Mutating a nanobody against urease subunit gamma

The target is urease subunit gamma from Jannaschia sp.

Target sequence: MNLTPREKDKLLISLAAMVARGRLERGCKLNHPEAIALITDYVVEGARDGRAVADLMEAGAHVITADQCMDGIAAMIHDVQVEATFPDGTKLVTVHHPIR

Starting nanobody, numbered sequentially along the chain: QVQLQESGGGSVQAGGSLTLSCAASGYTDSIDIMGWFRQAPGKENEGVAAIDTEEDYPTYADSVKGRFTISRDNAKDTVYLRMNSLKPEDTAIYYCASIVYDEEKDEAEMYWGQGTQVTVSS

Every structure and outcome discussed here is a computational prediction, and none has been measured.

The first design carries Y57D in the nanobody's CDR2, and predicted affinity rises. The tyrosine lies against target G22 and R26, whereas the aspartate forms salt bridges with target R23 and R26. Binder E55 gives up its own bridge to R26, while binder I33 gains contact with target E34 and binder D52 hydrogen bonds to target N31. An acid plausibly suits these neighbouring arginines, though the surrounding adjustments may contribute. This design becomes the incumbent, the best so far and the base for further mutations.

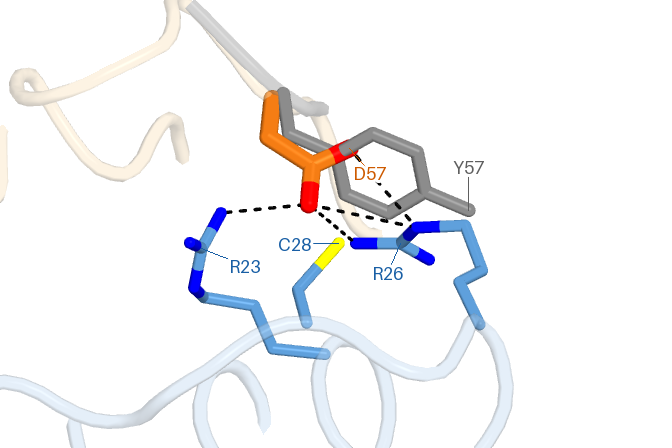
Y57D near target R23, R26 and C28, with the old binder overlaid on the new pose, the old side chain gray, the new one orange and target residues blue. The close-ups each come from a single predicted structure, whose polar contacts are dashed; some don't hold up in repeat predictions, and the text doesn't count them.

Adding E55D in CDR2 and D106G in CDR3 gives a design that ranks better. The shorter acid at 55 pairs with target R26 instead of R23, and binder E54 picks up R23. Binder D52 also gains target V19 and R26. D106 has no stable partner, but the glycine makes a backbone hydrogen bond to target H32. Some packing against target M1, P33 and E34 is lost. Either mutation could be responsible for the gain, and both are carried forward.

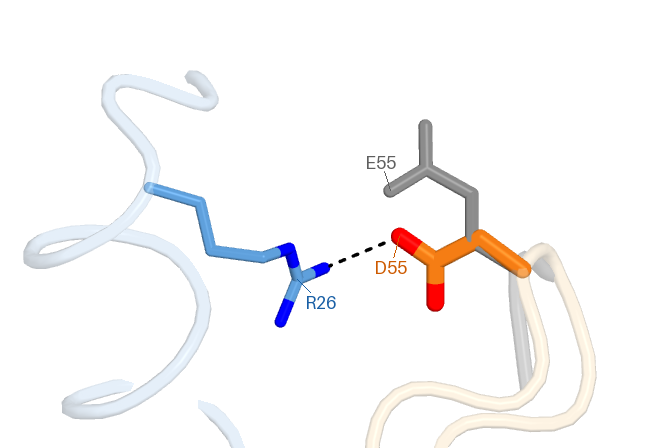
E55D beside target R26, with the old binder overlaid on the new pose.

With D55W in CDR2 and Y101M in CDR3, predicted affinity falls sharply. Tryptophan gives up the salt bridge to target R26 and only grazes R23. The tyrosine at 101 spans target A16, P33 and E34, of which methionine keeps just P33. Losing a charge pair and losing a broad ring could both be costly, and this design cannot separate them. The incumbent stays.

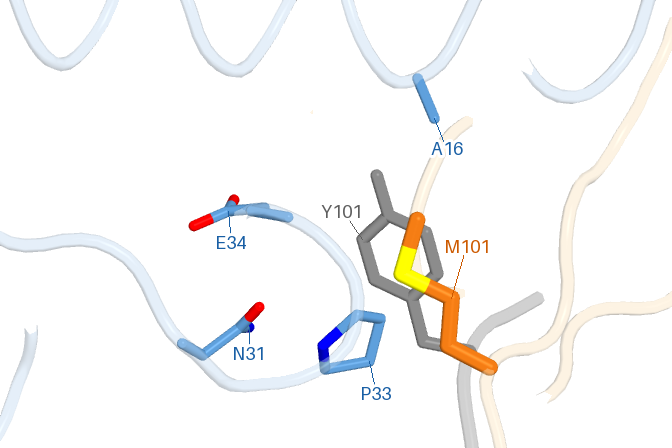
Y101M with target A16, N31, P33 and E34.

E54W, in CDR2, ranks worse and is dropped. The glutamate forms a salt bridge with target R23, which the tryptophan hardly reaches. Binder D55 picks up that arginine, but binder D52 loses target V19 and binder I99 loses target L12. The large neutral ring apparently offers too little to replace the charge.

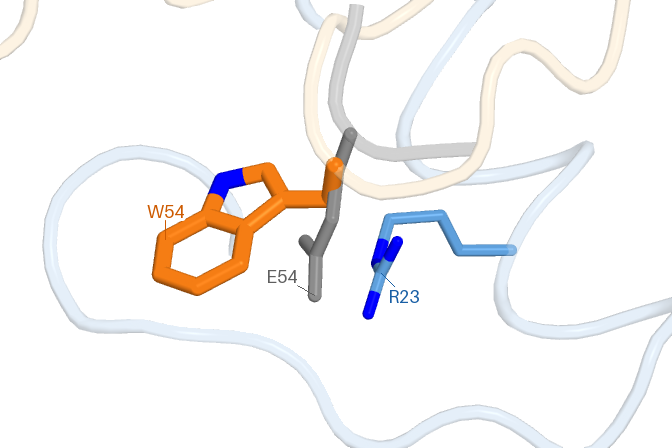
E54W next to target R23.

Trimming a CDR3 side chain with I99V leaves predicted affinity about the same. Isoleucine touches target L12 and L15, while valine, one carbon smaller, keeps only L12. This suggests that the reach to L15 matters little in this setting. The incumbent keeps I99.

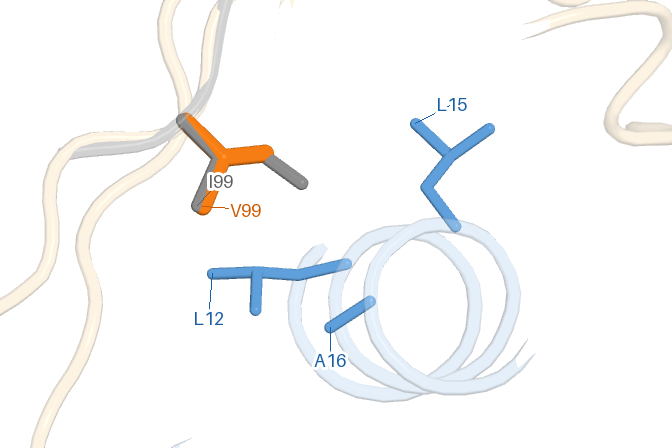
I99V with target L12, L15 and A16.

Next, D57Y restores the starting residue, and the design ranks better. In the incumbent, the aspartate bridges only to target R26. Tyrosine lies along target G22 and R26 and hydrogen bonds to E25, although binder Y101 loses contact with target A16. The opposite swap was favored earlier, so context seems to decide. With binder D52, E54 and D55 now engaging the arginines, another acid may be worth less than a ring. Y57 joins the incumbent.

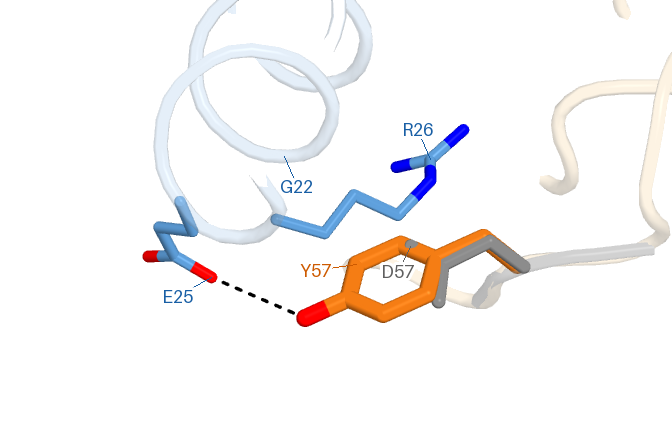
D57Y with target G22, E25 and R26.

The charge reversal K105E in CDR3 makes no appreciable difference to the ranking. Lysine and glutamate each only brush target H32, so the side chain probably sits too far outside the interface for its charge to matter. K105 is retained.

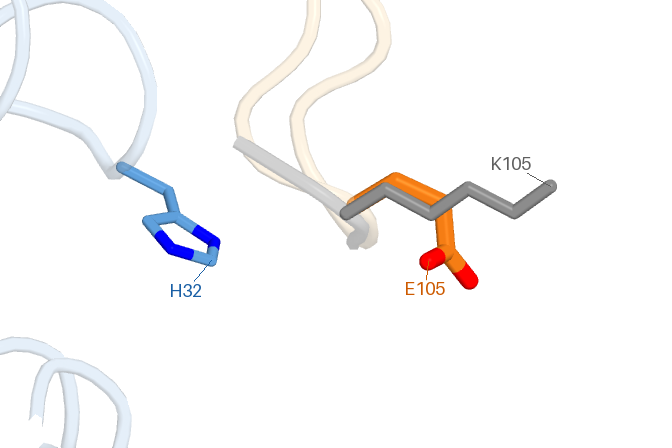
K105E beside target H32.

Y101R is expected to hurt binding badly. The incumbent's tyrosine rests on target P33 and E34, whereas arginine scarcely meets P33 and forms no salt bridge with E34. Nearby, binder E103 loses its contact with target N31 and its backbone hydrogen bond to H32. The ring may help seat this stretch of CDR3, and a nearby target acid does not guarantee that a positive charge will find a partner. The mutation is discarded.

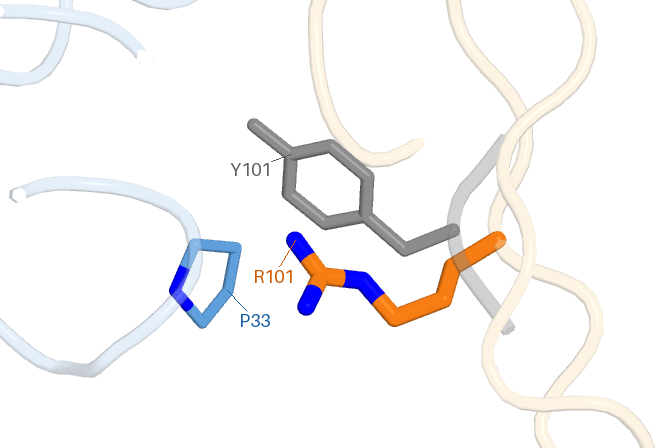
Y101R near target P33, with the old binder overlaid on the new pose.

Predicted affinity falls with Y57I. Isoleucine still touches target R26 but loses G22 and the hydrogen bond to E25, and binder D52 no longer bridges to R26. Binder Y101 regains target A16, seemingly too little to compensate. A short, branched hydrocarbon probably cannot stand in for tyrosine's flat face and polar tip, so Y57 stays.

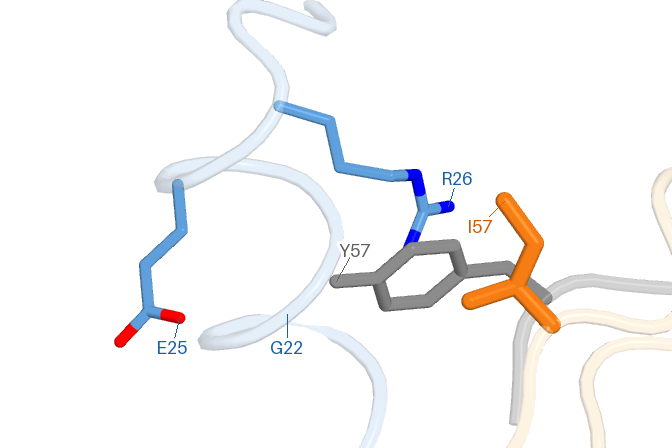
Y57I with target G22, E25 and R26.

A108I, in CDR3, ranks worse than the incumbent. Alanine contacts target L12, and isoleucine keeps that contact while adding P33. The contacts alone do not explain the decline, though a bulky branched residue might strain the loop. The mutation is not kept.

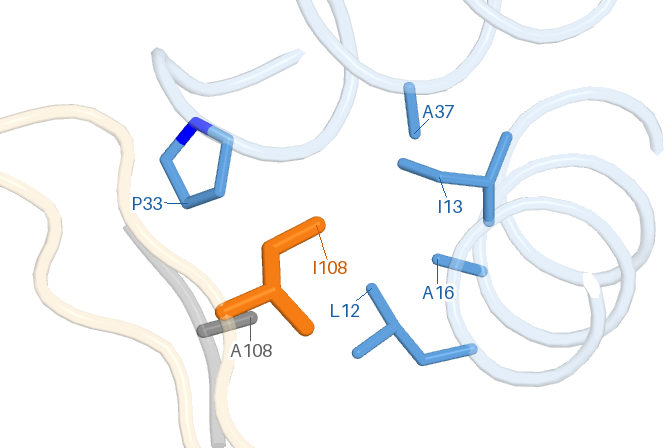
A108I among target L12, I13, A16, P33 and A37.

Tried by itself, D55W lowers predicted affinity. The tryptophan leans on target R26 in place of the aspartate's salt bridge, and binder D52 loses both its bridge to R26 and its contact with target V19. D52 also moves clear of the like-charged target E34, without rescuing the design. R26 appears better served by an acid at 55 than by added bulk, and D55 remains.

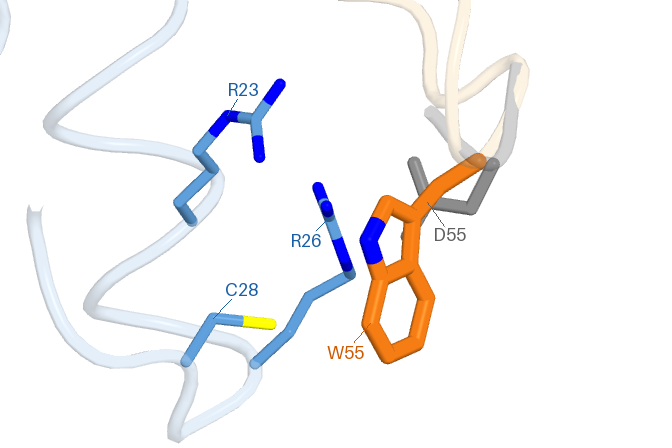
D55W with target R23, R26 and C28.

The CDR3 pair Y101F and A108G is expected to help. Phenylalanine keeps the ring's contacts with target P33 and E34 and also reaches A16, while glycine largely withdraws from target L12. Removing the hydroxyl may suit the nonpolar A16, or removing the methyl at 108 may let the loop settle. Neither mutation is tested alone, so the credit stays with the pair, which enters the incumbent.

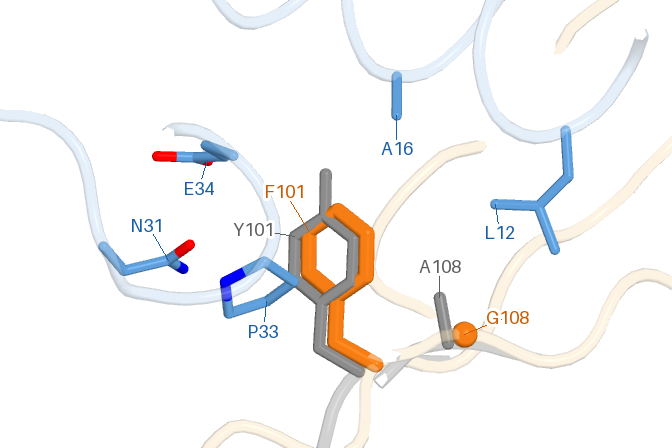
Y101F and A108G with target L12, A16, N31, P33 and E34.

A design combining E104L and G106F in CDR3 ranks worse. Phenylalanine adds packing against target H32 and M76, but leucine finds no lasting contact, and the backbone hydrogen bonds to H32 from binder positions 103, 104 and 106 all disappear. Binder F101 also loses target E34. The loop's backbone fit seems more valuable than the added hydrophobic surface. Neither mutation is kept.

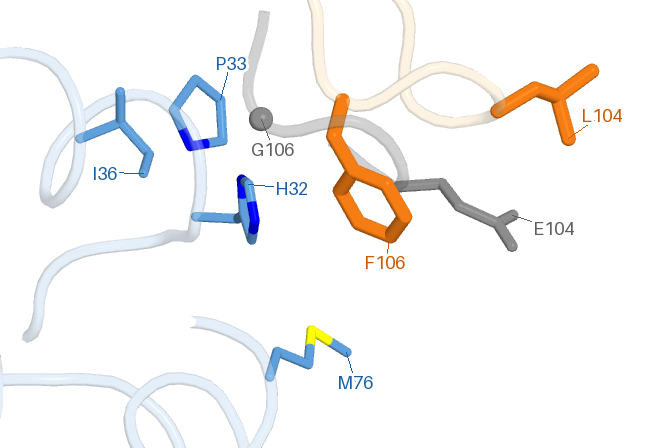
G106F and E104L with target H32, P33, I36 and M76.

Y57L brings a large fall in predicted affinity. Like isoleucine, leucine holds on to target R26 but loses G22 and E25, and the bridge from binder D52 to R26 goes too. New salt bridges, from binder E44 to target R48 and binder D55 to target R23, do not make up for it. Why leucine fares worse than isoleucine is unclear from the contacts. The incumbent is unchanged.

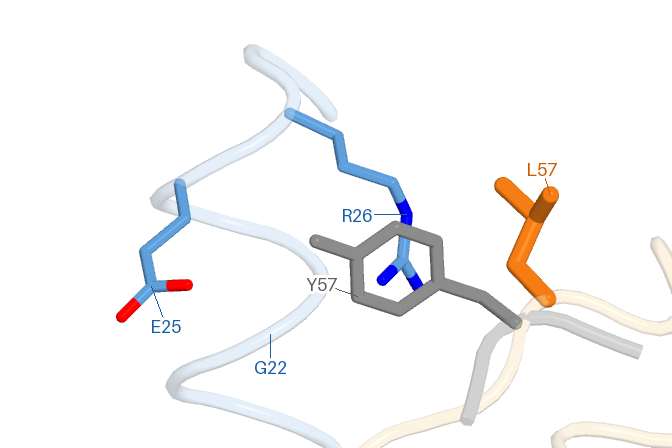
Y57L with target G22, E25 and R26.

Together, A50Q in CDR2 and G106D in CDR3 rank far worse. The complex cannot be modelled with confidence, so there are no new contacts to interpret. In the incumbent, A50 sits just at the edge of target L15, M18 and V19, and G106 hydrogen bonds through its backbone to target H32. Glutamine might crowd that nonpolar patch, or aspartate might disturb the loop, but these are guesses. Both are dropped.

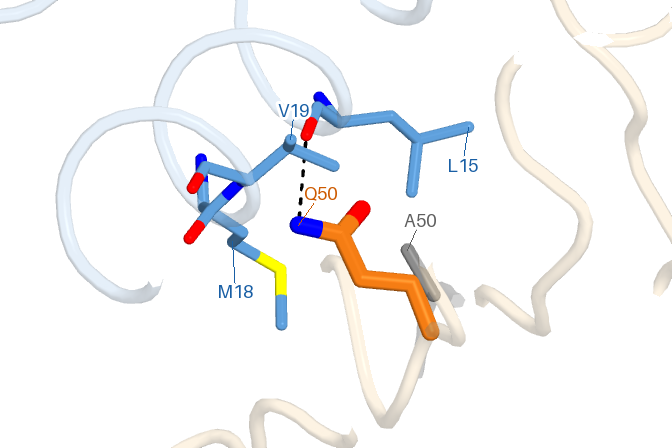
A50Q with target L15, M18 and V19.

With A97F, at the base of CDR3, predicted affinity holds roughly steady. The ring makes real contact with target L15, which alanine only skims, and binder E44 gains a bridge to target R48. However, binder I99 loses L15 and binder M110 loses target K8. The gains and losses may simply cancel, and A97 stays.

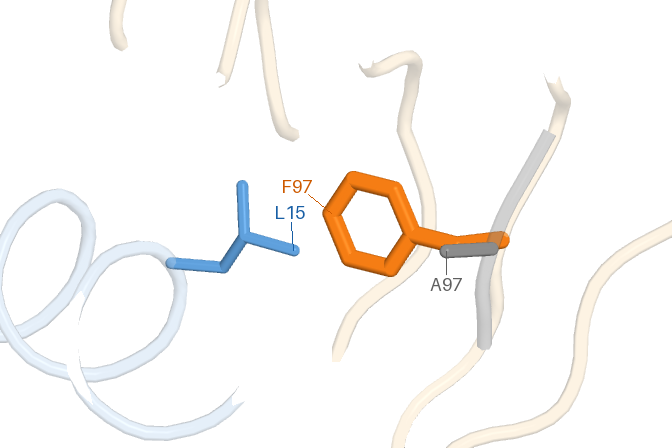
A97F beside target L15.

I33D in CDR1, paired with F101L, is expected to hurt. Aspartate keeps target V19 but loses A16, and leucine keeps target P33 but loses A16 and E34. A charge against a nonpolar helix face and the removal of the ring are both plausible causes. The incumbent keeps I33 and F101.

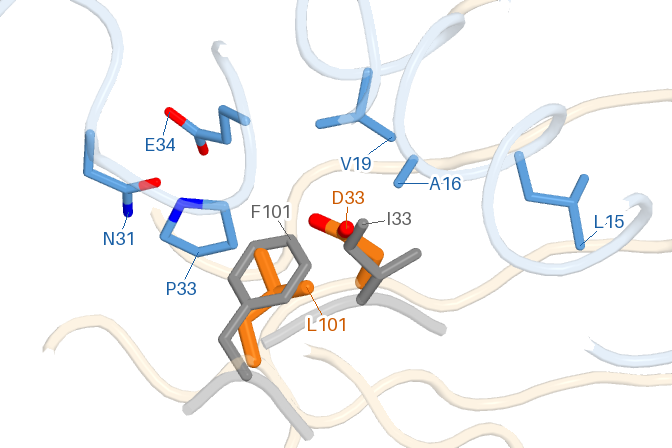
F101L and I33D with target L15, A16, V19, N31, P33 and E34.

Predicted affinity drops steeply when Y57G is combined with E103P in CDR3. Glycine leaves only a glancing contact with target R26. Proline loses the packing against target N31 and P33 and the backbone hydrogen bond to H32, perhaps because it restricts the backbone and has no amide hydrogen. Both loops lose contacts at once, so the cost cannot be assigned to one mutation. Neither is carried forward.

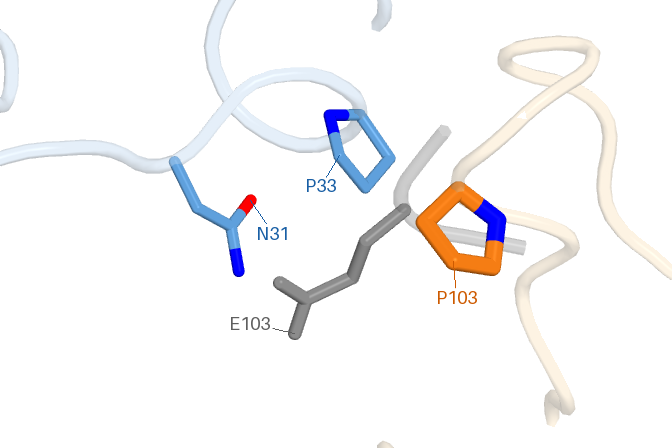
E103P with target N31 and P33.

G108I ranks far worse and is rejected. Glycine lies lightly against target L12, whereas isoleucine presses on P33. Binder F101 then loses target A16, and binder E103 loses its backbone hydrogen bond to target H32. Taken with A108I, this suggests that bulk at 108 interferes with how the rest of CDR3 sits.

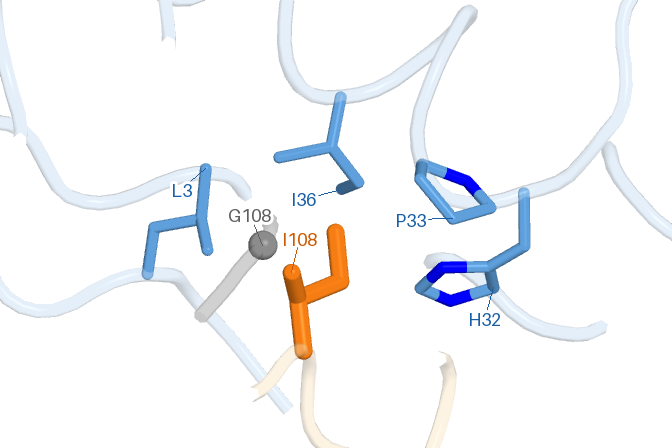
G108I near target L3, H32, P33 and I36, with the old binder overlaid on the new pose.

The best design overall is the incumbent established by Y101F and A108G. It differs from the start by E55D, Y101F, D106G and A108G, with position 57 back at tyrosine. It ranks far better than the starting nanobody, and its interface is predicted with confidence.

Final sequence: QVQLQESGGGSVQAGGSLTLSCAASGYTDSIDIMGWFRQAPGKENEGVAAIDTEDDYPTYADSVKGRFTISRDNAKDTVYLRMNSLKPEDTAIYYCASIVFDEEKGEGEMYWGQGTQVTVSS

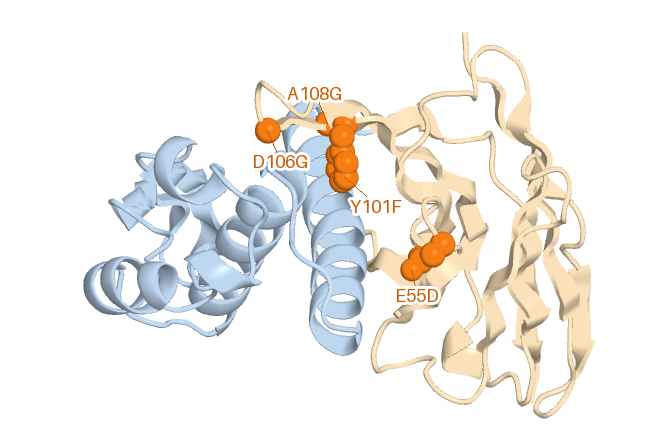
The whole final complex, with the target pale blue, the binder pale orange and the side chains that differ from the start as orange spheres.

Against this target, the predictions favor an acidic CDR2 facing target R23 and R26, supplied by binder D52, E54 and D55. Tryptophan at 54 or 55 is expected to hurt. With those acids in place, binder position 57 does best as tyrosine, which covers target G22 and R26 and hydrogen bonds to E25. Aspartate is preferred there only in the starting background, and isoleucine and leucine are poor substitutes.

In CDR3, the predictions favor an aromatic ring at 101 over target A16, P33 and E34, and a loop whose backbone can hydrogen bond to target H32 from positions 103, 104 and 106. The best design has glycine at 106 and 108, although each arrives with a partner mutation. Arginine at 101 and isoleucine at 108 are best avoided, as are combinations that break those backbone bonds. The mutations tried at 97, 99 and 105 make little difference.

The rest of the modelled interface is largely nonpolar. Binder I33, I99 and M110 cover the target helix from L11 to V19, and framework residues F37 and W112, never mutated here, meet target L11 and the N-terminus respectively. The predictions support keeping that surface but give no reward for the extra bulk tried around it, so check what a larger side chain displaces before valuing the contact it adds.